Side-chain replacements in an antibody Fv directed at an archaeal nascent polypeptide-associated complex protein

A protein surface that mixes carboxylates with aliphatic side chains makes two competing demands on a binder. Covering the nonpolar groups is favourable, but it also strips water from neighbouring charges, which then need new partners. The site considered here, a region of helices and loops on the nascent polypeptide-associated complex protein from Archaea, poses this problem to an antibody Fv.

The target has the sequence: MFKMNPSDMKKMMKRMGINVDVEEVKDAERVLIETSGDKNFVVEQPSVTFLKMKGQTIIYVIGSLKEIEKEETTHQKRELEILEDDVQLVAAEAGVSLEEARKALEITNGDIAQAIMLLSAKKG

The starting Fv has the sequence: VH: QVQLQQSGPRLVRPSQTLSLTCAISGDSVTNNSYSWSWIRQSPSRGLEWLGRTFYIGRALNYYAVSVKSRITVNPDTSRNQFTLQLNSVTPEDTALYYCARAPLFNRRASVFAYWGQGTLVTVSS VL: QSALTQPASVSGSPGQSITISCTGTSSDVGAVKYVSWYQQHPDKAPKVLLYDVSRRPSGVSSRFSGSKSGNTASLTISGLQAEDQADYHCSSPGPALTVVFGGGTKLTVL

Modelled complex:
Amino acid sequence: MFKMNPSDMKKMMKRMGINVDVEEVKDAERVLIETSGDKNFVVEQPSVTFLKMKGQTIIYVIGSLKEIEKEETTHQKRELEILEDDVQLVAAEAGVSLEEARKALEITNGDIAQAIMLLSAKKG
Amino acid sequence: QVQLQQSGPRLVRPSQTLSLTCAISGDSVTNNSYSWSWIRQSPSRGLEWLGRTFYIGRALNYYAVSVKSRITVNPDTSRNQFTLQLNSVTPEDTALYYCARAPLFNRRASVFAYWGQGTLVTVSS
Amino acid sequence: QSALTQPASVSGSPGQSITISCTGTSSDVGAVKYVSWYQQHPDKAPKVLLYDVSRRPSGVSSRFSGSKSGNTASLTISGLQAEDQADYHCSSPGPALTVVFGGGTKLTVL
């Protein structure tokens, strides 16, 4: 009933007059939904499909939905330690001040690659 | 399925360059969610991370301090592989060499879920 | 010298629980807050047992558990089995996307 392959989804959407590009996500290990409430949600080992339309993407996830505690998913932010060597690395690679690099690392929860990408996009 | 297949010579003379290749299937070396590392193992040193490369529109490379002056890790986007070059080798560089993939997320940068098969490289006269 | 210190060997009898420690130096090198653990059988690549201190990947037995206190992470194996005889490694991310491994621990099941 809800076990449609990407080809069937595309055909159904086309019958409804909607042109979509359908992409199956191989190797999806989990989908995490972070909320403003007390709990987050996770689907482990999901089947994930992107339905890409002009201006929008619908993400179709099939699997067992589980509730998890916020601390299992947000522990990093509460105990985040930003290392000065990481700040210097981000600043050098992105061509920004140490203050800007630190803020980007705070936003990305210490993720150096995402901080560099965030700062590079702002300059563009 | 992500698979990492290693190749390269198993005997290298002292002072020469050790060169290894890791071919990737099931993923791309340019996938900006992951990084690609070389790790070696010897009885005296255990597991030792050597360096990584990753791609975010350009290749970035980071190396362990112990080998930083002698190491190069490069992606080869046209062949979907990445390489290790370790210059000026000595018998202390004799080890089992692995390539491995880890996420580009500093919390999980040491989570290597996919490994190559290993290449025993002997450095000897 | 590794920034993560593990005992060189531990041993236990089938059915017992054992614990392998992984101790970092001061908080500015080899922090243990995001430790991963690996099991390695002879002639095999290491296999991830735990990440983020205590999380188990799919397919890893609940007999393997992890914890952390101060600068020490611990891997506990309960209900020890013969096939648990292997080398065990801890690792932690370092600054600037570096990675540190512990020296490894050989587990012998008697």

Every structure and every binding outcome described here is a computational prediction, not a measurement. Binder residues are labelled HC for the heavy chain or LC for the light chain, and residues of the target carry no chain label. Numbering is sequential along each chain and follows no antibody convention. Each candidate is made from the running best, initially the starting Fv, and is compared with it.

(1) What LC Pro95His does to predicted binding is essentially nothing. The replacement exchanges a rigid ring in CDR-L3 for a polar imidazole and frees the backbone. Neither the starting Fv nor this candidate can be placed on the target with confidence, so no contacts explain the result, and proline stays.

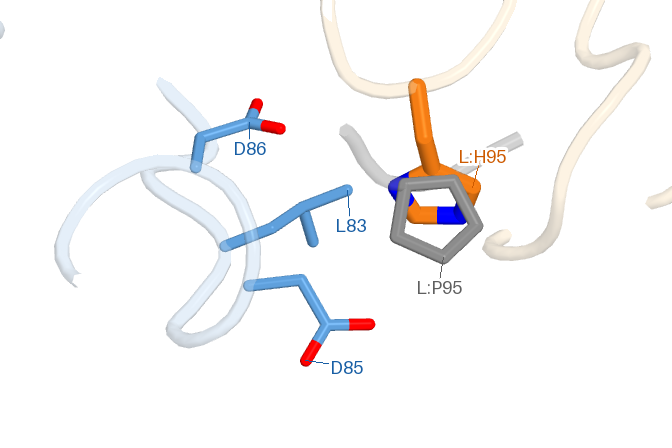
LC Pro95His is shown near target Leu83, Asp85 and Asp86, with the old side chain in gray, the new one in orange and the target's residues in blue. Here and below, any dashes link polar atoms that lie close in one sampled model; some don't hold up in repeat predictions, and the text doesn't count them.

(2) If HC Phe105Thr is introduced, the computed verdict for binding is no change. A large aromatic group in CDR-H3 gives way to a small hydroxyl-bearing one, but the docking is uncertain with either. The starting Fv remains the running best.

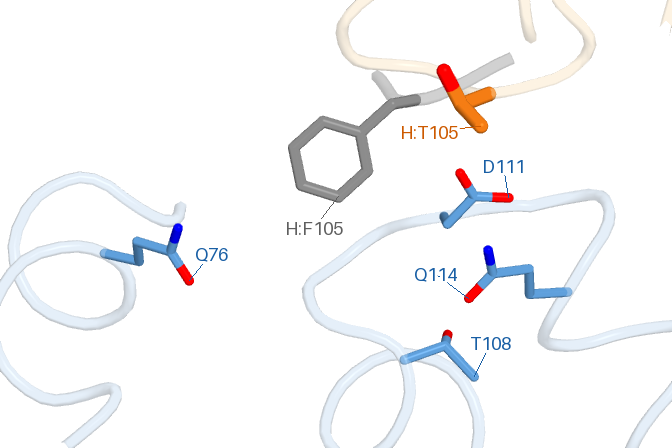
HC Phe105Thr is shown with target Gln76, Thr108, Asp111 and Gln114.

(3) In the predictions, HC Arg107Thr appears to be neutral. This CDR-H3 replacement removes a positive charge and introduces a short, β-branched side chain. The Fv still has no well-defined orientation on the target, and the replacement is not kept.

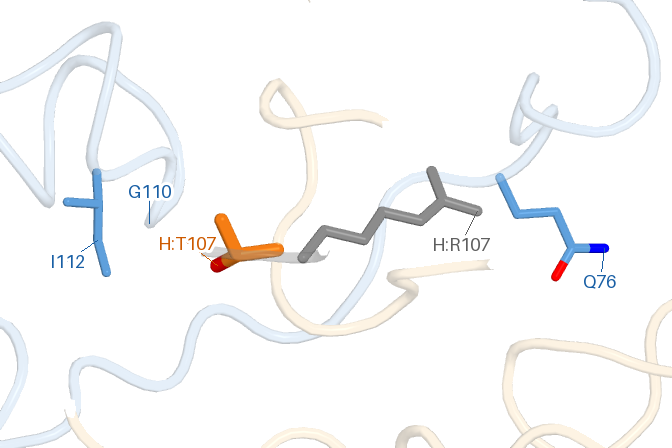
HC Arg107Thr is shown with target Gln76, Gly110 and Ile112.

(4) Relative to the running best, HC Tyr114Asn does next to nothing to modelled binding. The tyrosine, at the end of CDR-H3, has no assignable partners in the uncertain starting complex, and the smaller asparagine makes no consistent contact with the target. Tyrosine is retained.

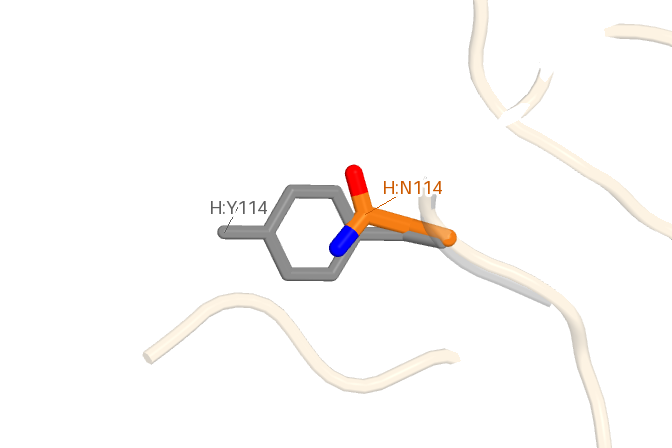
HC Tyr114Asn is shown with the old binder laid onto the new pose and no target residue close enough to draw.

(5) With HC Phe54Met/Arg107Glu, the predicted verdict is again no change. A flexible thioether replaces an aromatic ring in CDR-H2, while a charge in CDR-H3 is reversed. No reliable complex emerges, and two neutral effects cannot be distinguished from two that cancel. Neither replacement is carried forward.

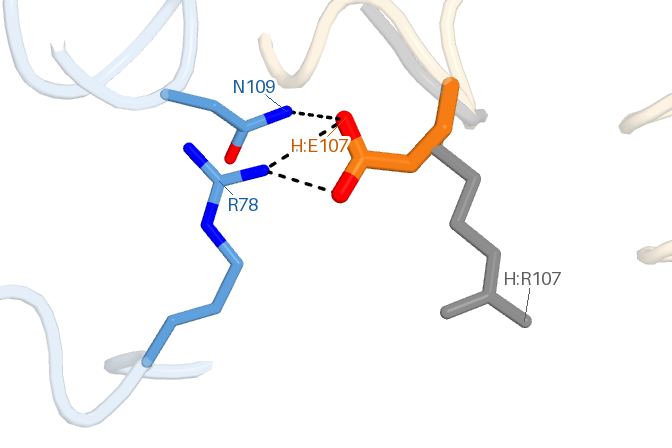
HC Arg107Glu is shown near target Arg78 and Asn109, with the old binder superimposed on the new pose.

(6) According to the calculations, LC Lys33Glu appears to leave binding about where it is. Reversing a charge in CDR-L1 could matter if the residue faced a charged partner, but the placement of the Fv is unresolved both before and after. Lysine stays.

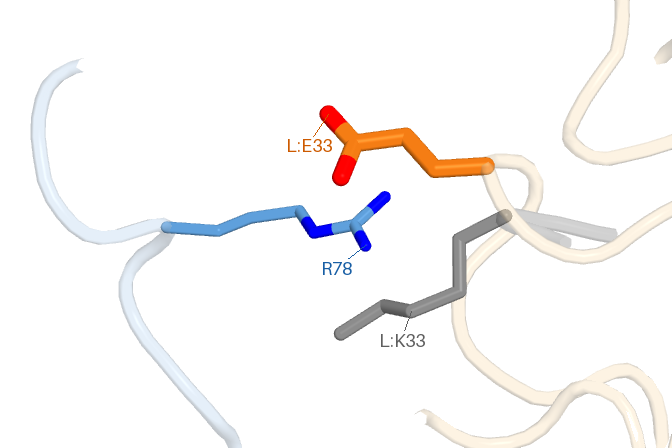
LC Lys33Glu is shown near target Arg78, with the old binder laid onto the new pose.

(7) What HC Phe54Thr/Arg107Lys does to predicted binding is reduce it. The pair removes aromatic surface from CDR-H2 and keeps a long cationic side chain in CDR-H3. There are no trustworthy contacts to account for the decline, and it cannot be assigned to either replacement alone. Both are discarded.

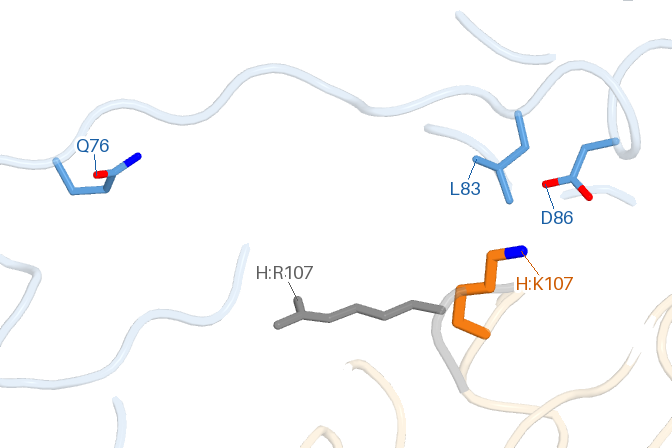
HC Arg107Lys is shown with target Gln76, Leu83 and Asp86.

(8) If HC Arg107Gly/LC Arg55Lys is introduced, the computed verdict is a large improvement, and this candidate becomes the running best. The Fv can now be placed on the target, yet neither the glycine in CDR-H3 nor the lysine in CDR-L2 makes a persistent contact. The benefit is therefore probably indirect. Glycine may relieve crowding or allow a loop conformation that arginine, threonine, glutamate and lysine all disfavour, although this candidate alone cannot separate the two replacements.

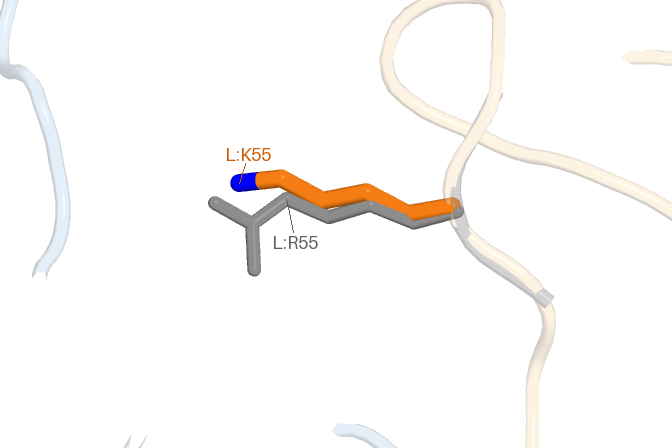
LC Arg55Lys is shown with the old binder superimposed on the new pose and no target residue within drawing range.

(9) In the predictions, LC Lys55Arg appears to boost binding. Whereas the lysine has no regular partner, the restored arginine just grazes target Glu71 and Glu72. A guanidinium group suits these acidic neighbours, but so light a contact may not explain the gain. The pose also shifts: HC Asn31 gains a hydrogen bond to the backbone of target Leu65, HC Asn32 gains one to Ser64, and HC Ser33 rests against Lys66. This new running best differs from the starting Fv only by HC Arg107Gly, which isolates the glycine as the source of the preceding improvement.

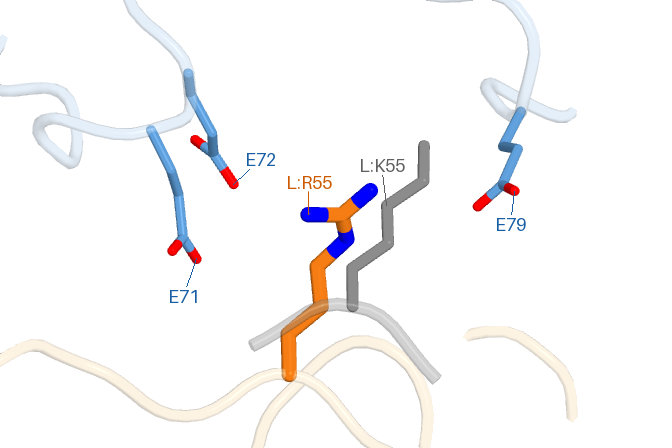
LC Lys55Arg is shown with target Glu71, Glu72 and Glu79.

(10) The effect of HC Tyr114Arg on modelled binding is to reduce it. In the running best, the tyrosine lies against target Glu67 and hydrogen-bonds to it. Arginine instead forms salt bridges with Glu69 and Glu71, while the contacts just gained by HC Asn31, HC Asn32 and HC Ser33 disappear. The new ion pairs apparently fail to repay these losses, perhaps because exposed charges are already well served by water. Tyrosine is retained.

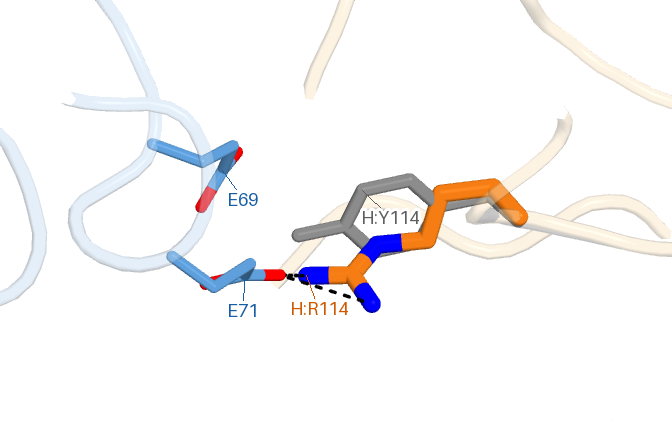
HC Tyr114Arg is shown near target Glu69 and Glu71, with the old binder laid onto the new pose.

(11) With HC Asn106Ser, the predicted verdict is improvement. The asparagine in CDR-H3 interacts only through its backbone, which hydrogen-bonds to that of target Asn109. Serine fits against Ile82 and Asp86, hydrogen-bonds to Asp86 and to the backbone of Leu83, and pairs its own backbone with that of Gly110. Its short hydroxyl side chain plausibly lets the loop approach closely while satisfying the polar groups it covers. The pose shifts again, and the CDR-H1 contacts with target Ser64, Leu65 and Lys66 are lost, so these are evidently dispensable in the new arrangement. The serine joins HC Gly107 in the running best.

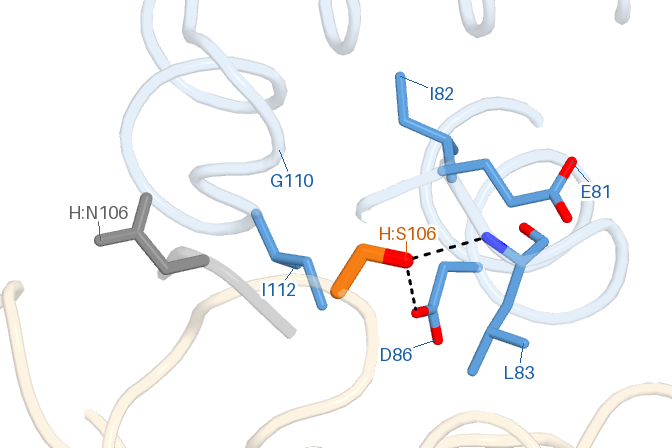
HC Asn106Ser is shown among target Glu81, Ile82, Leu83, Asp86, Gly110 and Ile112, with the old binder superimposed on the new pose.

(12) According to the calculations, HC Ser106Tyr appears to compromise binding severely. The serine's interactions with target Ile82, Leu83, Asp86 and Gly110 all vanish. Tyrosine lies against Leu80 and Asn109 instead, and makes the backbone hydrogen bond to Asn109 seen earlier with asparagine. Since both larger residues miss the serine's partners, size probably governs access to them, and a hydroxyl on the end of an aromatic ring is no substitute. Serine stays.

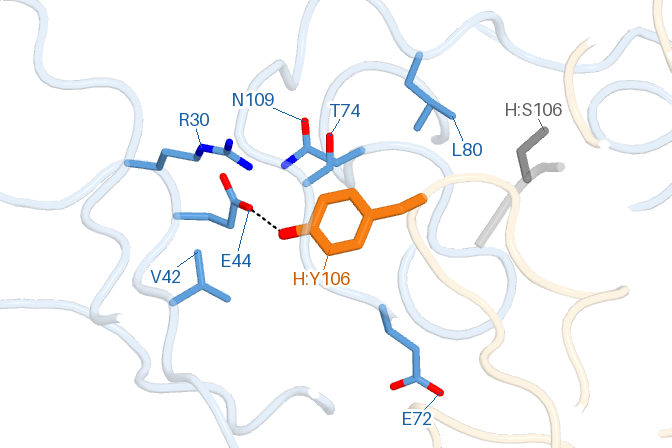
HC Ser106Tyr is shown with target residues including Glu72, Thr74, Leu80 and Asn109, with the old binder laid onto the new pose.

(13) What LC Leu97Phe does to predicted binding is weaken it. The leucine in CDR-L3 makes a nonpolar contact with target Leu89. Phenylalanine keeps this contact and also reaches Ile112, while HC Phe54 gains contact with Ile116, but LC Pro95 no longer meets Asp85. The rigid ring may disturb the fit of CDR-L3 at a cost that exceeds the benefit of the added hydrophobic contact. Leucine is retained.

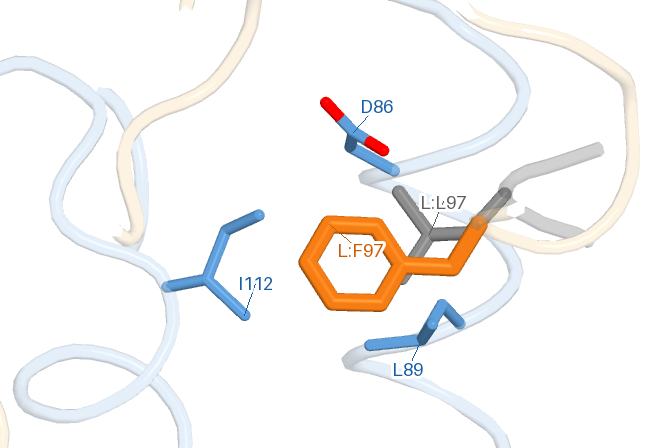
LC Leu97Phe is shown with target Asp86, Leu89 and Ile112.

(14) If LC Asp52Ile/Arg55Asp is introduced, the computed verdict is no change. In the current pose, neither original CDR-L2 residue engages the target consistently. The new isoleucine brushes target Arg78 and the new aspartate forms a salt bridge with it, while HC Asn32 loses its contact with Met117. Gain and loss may offset each other, or both may matter little. The running best is unchanged.

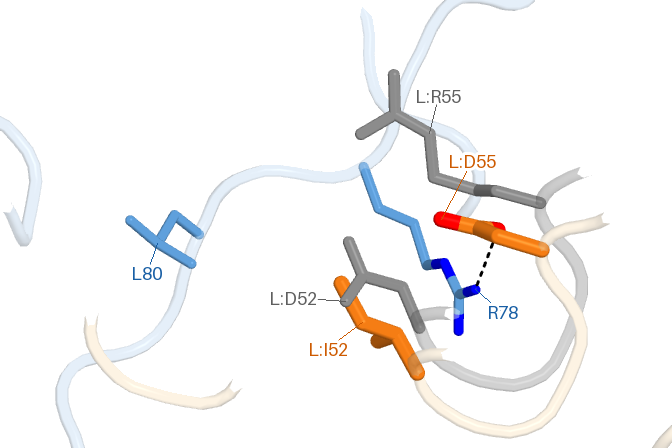
LC Asp52Ile/Arg55Asp is shown with target Arg78 and Leu80.

The best design overall is candidate 11, with the sequence: VH: QVQLQQSGPRLVRPSQTLSLTCAISGDSVTNNSYSWSWIRQSPSRGLEWLGRTFYIGRALNYYAVSVKSRITVNPDTSRNQFTLQLNSVTPEDTALYYCARAPLFSGRASVFAYWGQGTLVTVSS VL: QSALTQPASVSGSPGQSITISCTGTSSDVGAVKYVSWYQQHPDKAPKVLLYDVSRRPSGVSSRFSGSKSGNTASLTISGLQAEDQADYHCSSPGPALTVVFGGGTKLTVL

It differs from the starting Fv by HC Asn106Ser/Arg107Gly and is predicted to bind far better, although its modelled interface is only moderately certain.

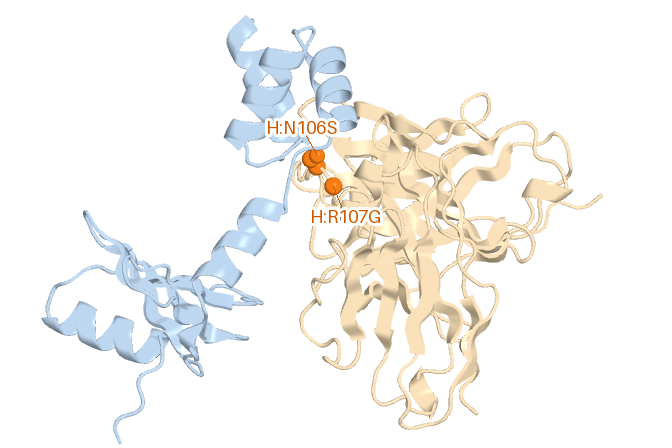
The whole final complex is shown with the target in pale blue, the binder in pale orange and the side chains that differ from the start as orange spheres.

The predictions favour, above all, a CDR-H3 that can lie close to the target's backbone. The preferred residues are a small hydrogen-bonding serine at HC 106, facing Ile82, Leu83 and Asp86, and a glycine at HC 107, which seems to supply room or flexibility. Beside them, HC Leu104 pairs its backbone with that of Ile112, and HC Phe105 rests on Asp111.

Around this loop, the favoured design meets the target's helices largely with nonpolar side chains. HC Phe54 covers Ala113, HC Ile56 spans Ala113, Ile116 and Met117, and HC Leu60 lies along Glu93. LC Leu97 and the framework residue HC Tyr62 meet Leu89, while LC Pro95 contacts Asp85. On the adjoining target loop, LC Pro93 and LC Tyr34 cover Leu83. Polar groups find partners as well: HC Tyr62 hydrogen-bonds to Glu93, HC Asn32 to Gln114 and LC Tyr34 to the backbone of Glu81, whose side chain forms a salt bridge with LC Lys33. Most of these preferences rest on the final model alone, and the neutral replacements at LC 33, LC 95 and HC 105, made before the Fv has a defined pose, do not establish that those positions are tolerant.

The predictions disfavour bulk at HC 106, phenylalanine in place of leucine at LC 97 and, at least in the earlier pose, arginine in place of tyrosine at HC 114. Neither candidate that adds salt bridges while giving up existing contacts is predicted to bind better, which suggests that close fit and well-placed hydrogen bonds serve this target better than additional charge pairs.